The target was a 3-hydroxyacyl-CoA dehydrogenase from Sulfobacillus, possibly a single domain of the enzyme. The site was a patch of helices and adjoining loops, and the binder was a 124-residue nanobody.

Target sequence: MAQEWEGELLTRFQLATFLEAVRLYDEGIANAEDIDIAMRAGAGLPMGPFAWADETGLDVILEQLQQLTRAGNPNFAPPESLTDKVARGQLGNKSKRGYLRH

Starting binder: EVQLVESGGGLVQPGGSLRLSCAASRFTSDPSKMYWVRQAPGKGLEWVSEILLRVNMIKYPDSVKGRFTISRDNAKNTLYLQMNSLRPEDTAVYYCAAVVRISLGGRTGYEAYRGQGTLVTVSS

In silico complex, binder last:
């Protein structure tokens, strides 16, 4: 059985990985599909960060980032594209619109 | 804290018109984008108009294009949505929303704000 701290660790790792990917996305370096491919190939991830985000729910991720920022972790400041997509109702797989094509 | 207050909702017959207003106040910096979004009963949020304030660029989805017009009165800090040729499927709670850039411990972050909404019912 996983301990509660192991779940928090995984969540923090996934958030950090996603944030680095979205910084590249917001800078216009590459599109979300190409970043996911590169992250799977280069880091050996079973799922790319944008696929993970769309599956998890962009609204859920935004709330998690806001909680971490309010707790004093400015490295988790919500990025522009995520905040914009949530504001317009693009929440990932459950809304059939997110970072990836659906 | 940022405040967005929608008004102008009500009951209107199909084919009718309605103008929604969104009074915006207490921004620490000018918002980069403002939106109208709506939520029909039992549905998720649907974007219905967007304005990029710095360049005054305006966009609409096909479902409302030609019928809805977004505009802004900068002097009153008010966003408007003119809705014409209304249909029963336009029935929803309409929200004004804004995305604002903020500084968080030397990092740039973004926050979204959304008002409490105003109900528009299109029914014969």
């Amino acid at each position: 059985m996983a301990q509660e701290w192991e779940g928090e660790l995984l969540t923090r790792f996934q958030l950090a990985t996603f944030l680095e990917a979205v910084r590249l996305y917001d800078e216009g370096i590459a599109n979300a599909e190409d970043i996911d491919i590169a992250m799977r190939a280069g880091a050996g991830l079973p799922m790319g960060p944008f696929a993970w985000a769309d599956e998890t729910g962009l609204d859920v991720i935004l709330e998690q980032l806001q909680q971490l920022t309010r707790a004093g972790n400015p490295n988790f400041a919500p990025p522009e594209s995520l905040t914009d997509k949530v504001a317009r109702g693009q929440l990932g797989n459950k809304s059939k619109r997110g970072y990836l094509r659906h | 804290e940022v405040q967005l207050v929608e008004s102008g909702g009500g009951l209107v017959q199909p084919g009718g018109s309605l103008r929604l207003s969104c009074a915006a106040s207490r921004f620490t910096s000018d918002p980069s984008k403002m939106y109208w979004v709506r939520q029909a009963p039992g549905k998720g949020l649907e974007w219905v108009s967007e304005i990029l304030l710095r360049v005054n660029m305006i966009k609409y989805p096909d479902s409302v294009k030609g019928r809805f017009t977004i505009s802004r009165d900068n002097a009153k800090n008010t966003l408007y949505l003119q809705m014409n040729s209304l249909r029963p499927e336009d029935t929803a709670v309409y929200y004004c929303a804004a995305v604002v850039r903020i500084s968080l411990g030397g990092r740039t972050g973004y926050e979204a704000y959304r008002g409490q909404g105003t109900l528009v019912t299109v029914s014969s």

All structures and effects on binding were a prediction model's presumably reasonable guesses, not measurements. Numbering ran sequentially along each chain, with no antibody scheme.

At the start, the binder's CDR1 met target D84 through a salt bridge from K33 and a hydrogen bond from Y35. Target R88 lay against binder Y35 and framework W47 and paired with E50 of CDR2. CDR3 covered target T69 and much of the stretch from N75 to T83.

## Step 1: K33F, L104V

K33F with L104V likely made the binder far looser than the running best, the starting design. In CDR1, K33 had paired with target D84, despite the like charge of R88 nearby. In CDR3, L104 had rested on target T69 and A77. The variant could not be placed reliably. Phenylalanine cannot form a salt bridge, a plausible cause, though the changes were not separated.

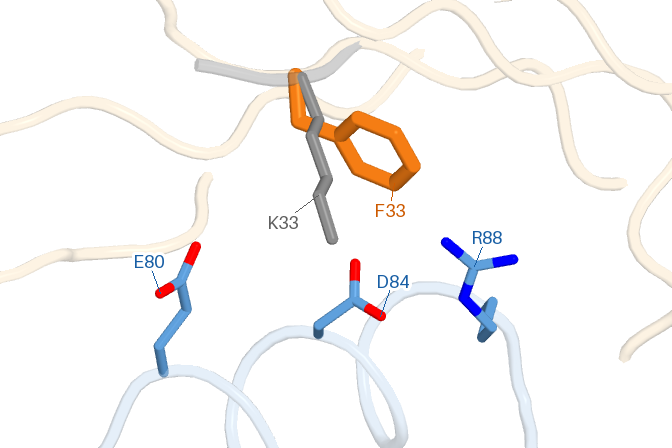
K33F overlaid on the earlier pose, with the old side chain gray, the new one orange and target E80, D84 and R88 blue. In every panel, a dashed line is a polar contact in that particular model; the description keeps to bonds found in a majority of the models.

## Step 2: K33L, G109R

Scored K33L with G109R. Verdict: a large predicted loss. Leucine removed the charge facing target D84, while arginine added bulk where CDR3 had only grazed target A77 and P78. No dependable pose emerged, and either lost pairing or crowding could have been responsible.

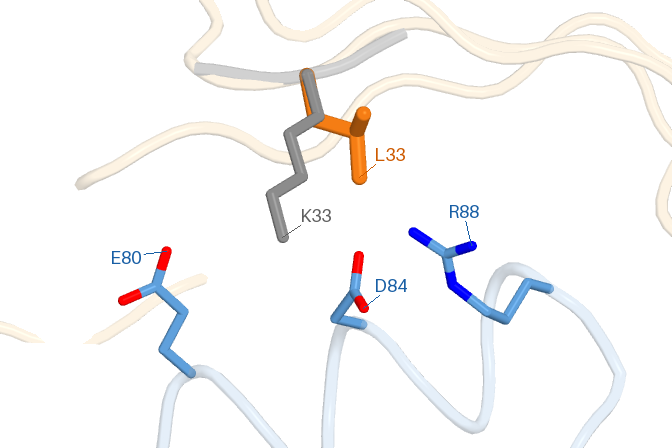
K33L on the earlier pose, near target E80, D84 and R88.

## Step 3: L104S, G109T

For this binder, L104S with G109T was predicted to hinder binding severely. The binding position became uncertain. Serine offered little of leucine's nonpolar surface to target T69 and A77, and branched threonine may have restricted a CDR3 backbone shape that glycine allowed.

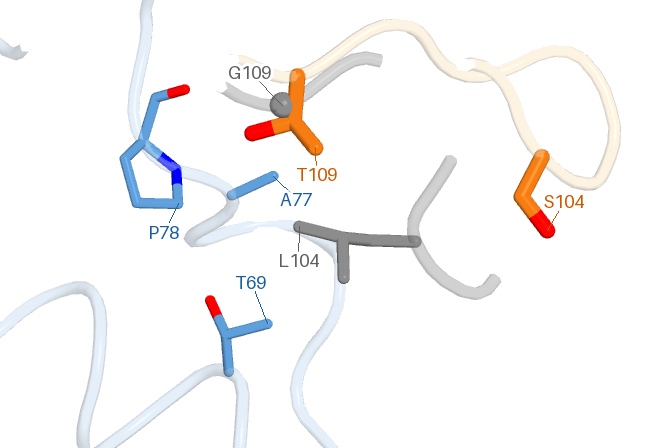
L104S and G109T on the earlier pose, beside target T69, A77 and P78.

## Step 4: V99T, Y110Q

V99T with Y110Q likely left binding much looser than in the running best. Both CDR3 residues had leaned on target T83. Y110 had also covered target P79 and E80 and made backbone hydrogen bonds with P78 and T83. The variant had no trustworthy pose. Glutamine retained the backbone groups, but the ring may have been needed to position them.

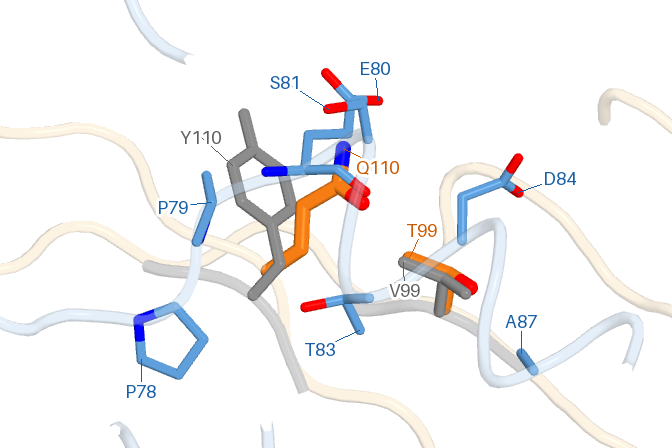
Y110Q and V99T on the earlier pose, with target P78, P79, E80 and T83 among the residues drawn.

## Step 5: L104V, Y110D

Scored L104V with Y110D. Verdict: a heavy computed loss. No convincing complex was modelled. Valine shortened the side chain facing target T69, while aspartate replaced a broad ring with a negative charge beside target E80. Lost packing and repulsion were both reasonable suspects.

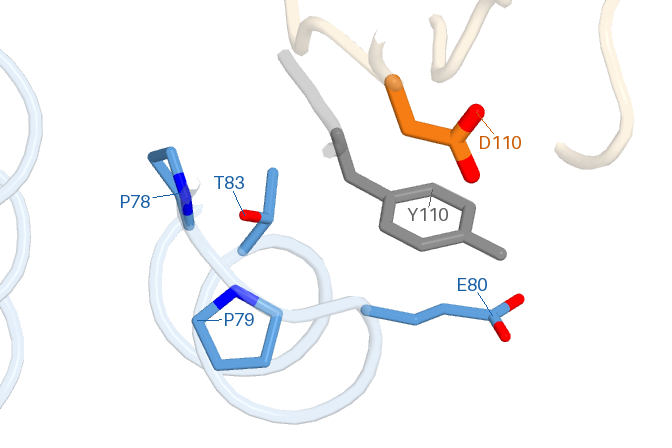
Y110D on the earlier pose, against target P78, P79, E80 and T83.

## Step 6: L104K, G105V

L104K with G105V hindered predicted binding. Neither new CDR3 residue kept a consistent contact, whereas L104 had touched target T69 and A77, and G105 had brushed P74. Elsewhere, binder K33 gained a salt bridge to target E80 and no longer sat close to R88, and binder Y35 reached target A87. These additions apparently did not make up for the lost loop contacts.

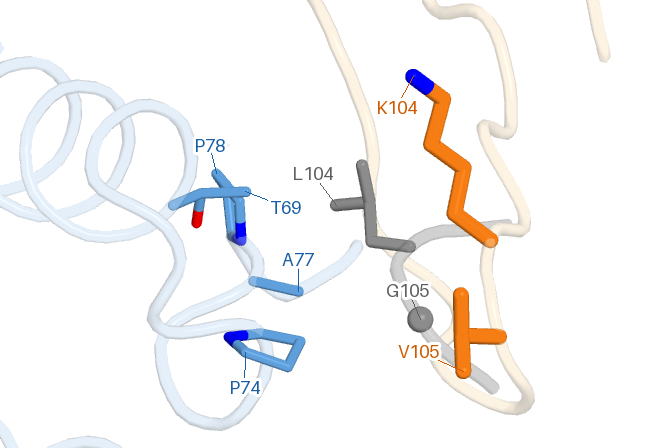
L104K and G105V, with target T69, P74, A77 and P78.

## Step 7: K33W, L104V

Relative to the running best, K33W with L104V likely gave a far looser binder. Its placement was unresolved, so valine's fit against target T69 and A77 could not be judged. Tryptophan, like phenylalanine, offered target D84 a ring in place of a positive charge, probably a poor exchange on this acidic surface.

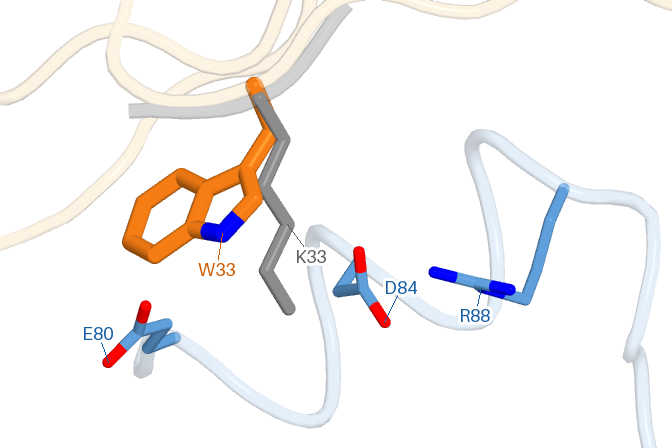
K33W on the earlier pose, facing target E80, D84 and R88.

## Step 8: Y110D, E111Q

Scored Y110D with E111Q. Verdict: a large modelled loss. Binder E111 had only skimmed target T83, so the Y110 ring along target P79, E80 and T83 seemed the greater sacrifice. With two changes and no reliable pose, that remained an inference.

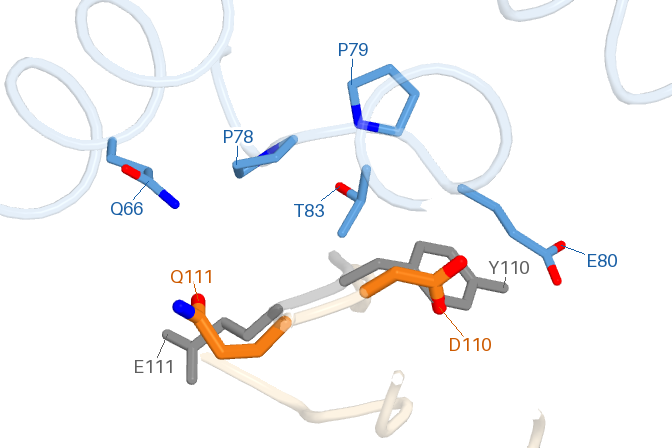
Y110D and E111Q on the earlier pose, with target Q66, P78, P79, E80 and T83.

## Step 9: Y35E, A112Y

For this binder, Y35E with A112Y was expected to hinder binding greatly. The model settled on no clear arrangement. Glutamate removed the ring against target R88 and put an acid where Y35 had hydrogen-bonded to D84. In CDR3, tyrosine may have been too large for alanine's place near target T83 and A87.

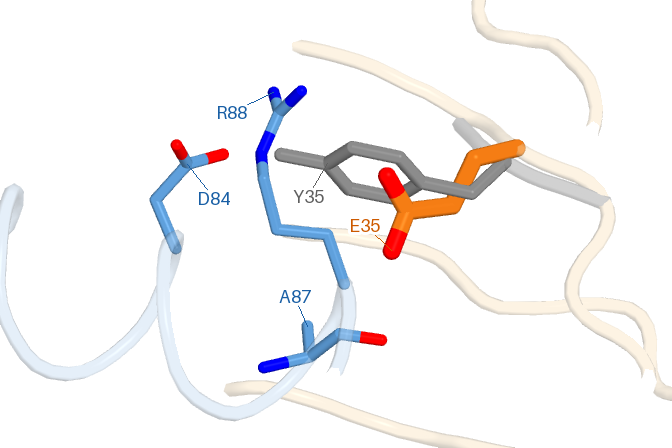
Y35E on the earlier pose, beside target D84, A87 and R88.

## Step 10: S32A, K33P

S32A with K33P likely loosened binding sharply, and the starting design remained the running best. Binder S32 had made only glancing contact with target E80. Proline removed the neighboring salt bridge to target D84 and may also have distorted CDR1, though no credible pose was available to show it.

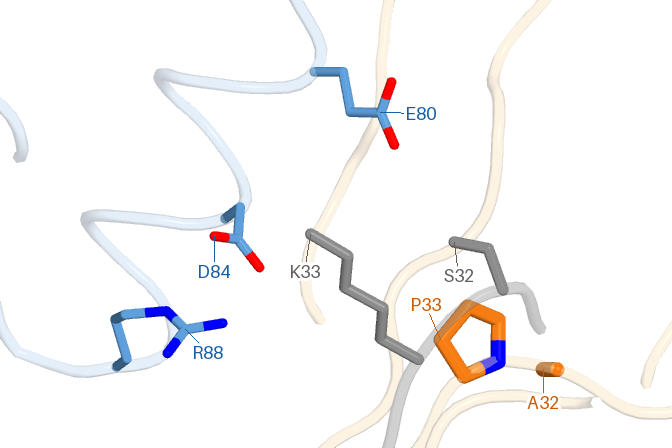
K33P and S32A on the earlier pose, near target E80, D84 and R88.

## Step 11: M57T, L104V

Scored M57T with L104V. Verdict: a predicted gain, and both were carried forward. V104 kept leucine's contacts with target T69 and A77 and added P74, while binder Y35 picked up target A87. Position 57 in CDR2 had no lasting contact before or after.

Compact valine may have fitted the target loop better, although an indirect effect of T57 could not be excluded. The result suggested that the losses in steps 1, 5 and 7 came from the changes accompanying L104V.

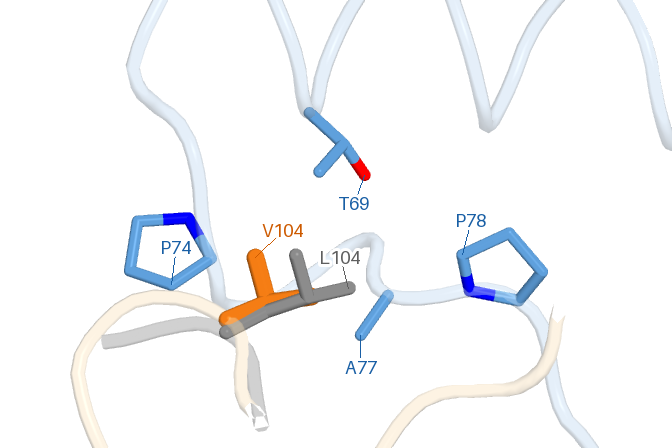
L104V, with target T69, P74, A77 and P78.

## Step 12: Y35R, Y110F

In the new running best, Y35R with Y110F was predicted to hinder binding badly. The complex became ill-defined. Binder Y35 had lain against target A87 and R88, where arginine risked charge repulsion. F110 kept a ring for target P79, E80 and T83 and looked the milder change, but losing its hydroxyl was not tested alone.

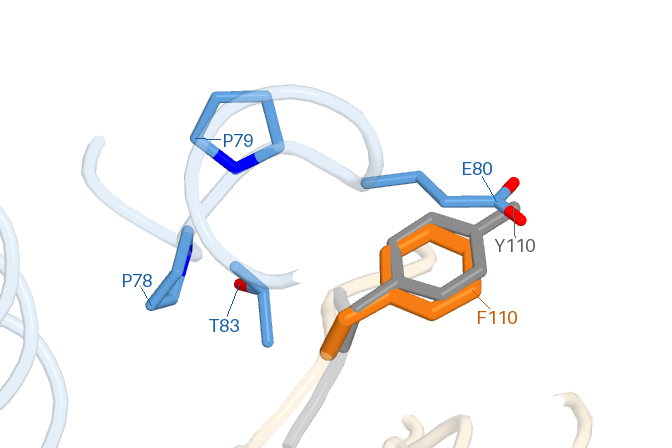
Y110F, with target P78, P79, E80 and T83.

## Step 13: Y35L, Y110Q

Y35L with Y110Q likely made a much looser binder than the running best. Two rings went at once, one from target A87 and R88, the other from target P79, E80 and T83. No firm pose remained. The replacements presumably could not supply the same flat packing surfaces.

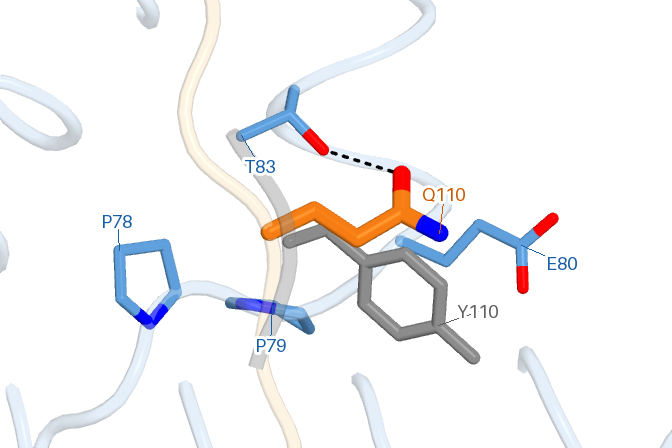
Y110Q, beside target P78, P79, E80 and T83.

## Step 14: P31I, K33M

Scored P31I with K33M. Verdict: a computed loss. The binder adopted a different pose, with M33 against target F13 and A16 and the D84 salt bridge gone. Binder position 31 made no regular contact in either design. Methionine resembles lysine in length but lacks its charge, so the shift hinted that the charge helped locate the binder.

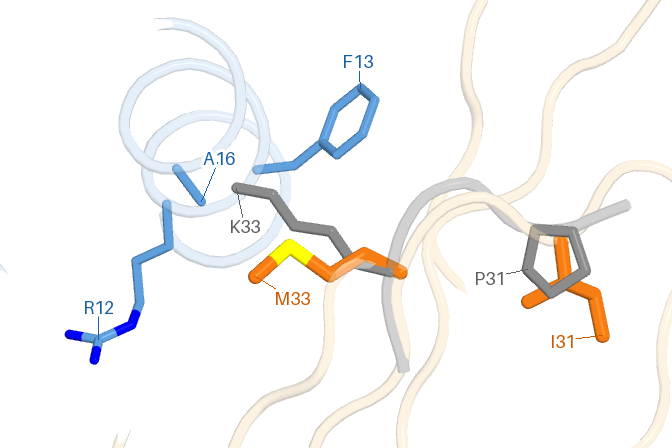
K33M and P31I, with the old binder laid onto the new pose near target R12, F13 and A16.

## Step 15: P31T, A112E

For this binder, P31T with A112E strongly hindered predicted binding. The variant could not be positioned with confidence. A112 had lightly touched target T83 and A87, where glutamate might have been partly buried without a countercharge. Losing proline could also have altered CDR1.

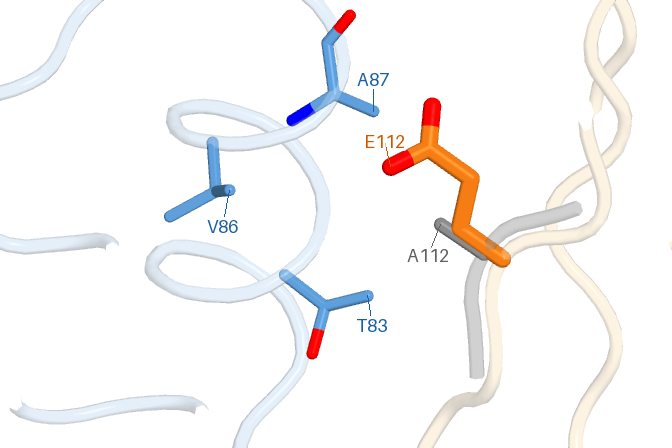
A112E on the earlier pose, near target T83, V86 and A87.

## Step 16: E111F, A112V

E111F with A112V likely made the binder tighter than the running best, and both were kept. Two marginal CDR3 positions became substantial contacts. F111 lay against target Q66, T69, R70 and P78, while V112 met target L62 and A87 and formed a backbone hydrogen bond to Q66. Binder V104 gave up target A77.

The ring probably suited proline and the carbon-rich parts of the polar side chains, while valine seemed to fill a small nonpolar space. Neither change could be credited alone.

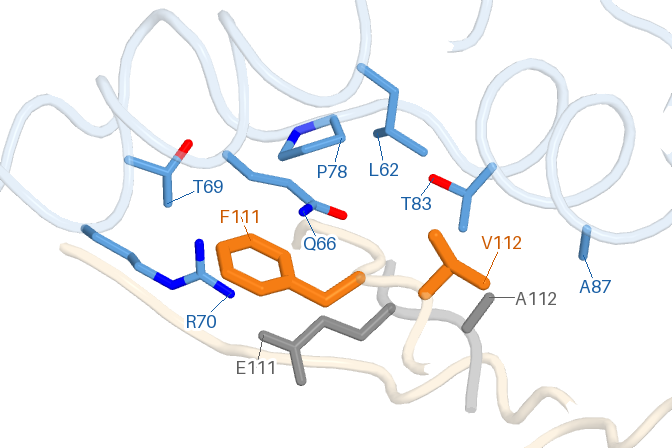
A112V and E111F, with target L62, Q66, T69, R70, P78, T83 and A87.

## Step 17: S32P, L52N

Scored S32P with L52N. Verdict: a predicted gain, and both joined the running best. Neither position held a stable target contact before or after, so contacts did not explain the result. Proline may have stiffened CDR1 beside K33, or asparagine may have adjusted CDR2.

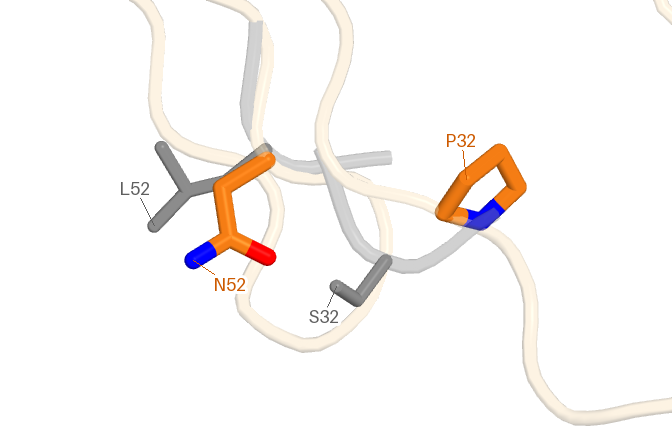
S32P and L52N, with no target residue close enough to draw.

## Step 18: Y35V, F111L

For this binder, Y35V with F111L was predicted to hinder binding severely, and neither was kept. V35 lost target R88 and scarcely reached A87. L111 retained target Q66 but lost T69, R70 and P78. At target T83, binder V112 gained packing while Y110 lost its backbone hydrogen bond. Both replacements were hydrophobic, suggesting that ring size and shape mattered at one or both positions.

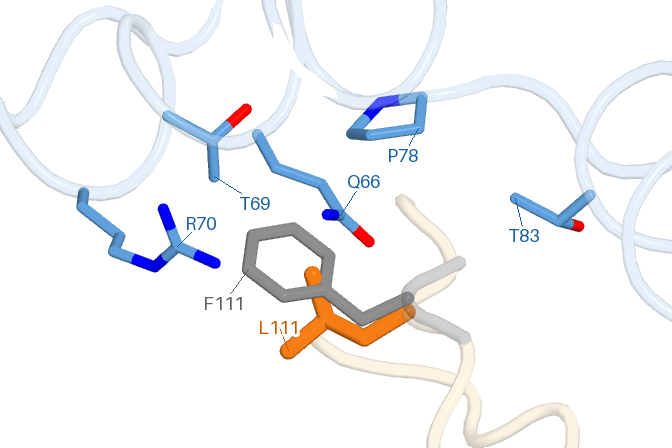
F111L, with target Q66, T69, R70, P78 and T83.

## The resulting design

The overall best came from step 17 and was predicted to bind far better than the start. It carried S32P, L52N, M57T, L104V, E111F and A112V.

Final binder: EVQLVESGGGLVQPGGSLRLSCAASRFTSDPPKMYWVRQAPGKGLEWVSEINLRVNTIKYPDSVKGRFTISRDNAKNTLYLQMNSLRPEDTAVYYCAAVVRISVGGRTGYFVYRGQGTLVTVSS

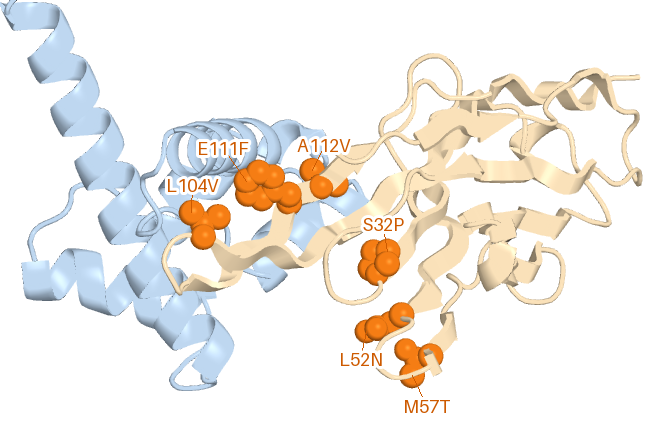
The final complex, with the target pale blue, the binder pale orange and side chains that differ from the start as orange spheres.

The predictions favored positive charge opposite the target's acidic patch. In the confidently modelled final interface, binder K33 paired with target E80 and D84, and binder R54 also paired with E80. Nearby, they favored aromatic Y35 against target A87 and R88. Framework W47 and L45, never varied, rested on target R88 and G89.

In CDR3, they favored rings flanked by compact nonpolar residues: Y110 along target P78 to T83, F111 against Q66, T69, R70 and P78, and valines at 99, 104 and 112. These valines met target T83, T69 with P74, and L62 with A87, respectively. Binder R107, also unvaried, hydrogen-bonded to target N75 despite lying near R23.

Because changes came in pairs, individual preferences remained inferences. The predictions disfavored binders that removed the charge at 33, lost a ring at 35, 110 or 111, put a polar or charged residue at 104, replaced glycine at 105 or 109, or placed a bulky or acidic side chain at 112.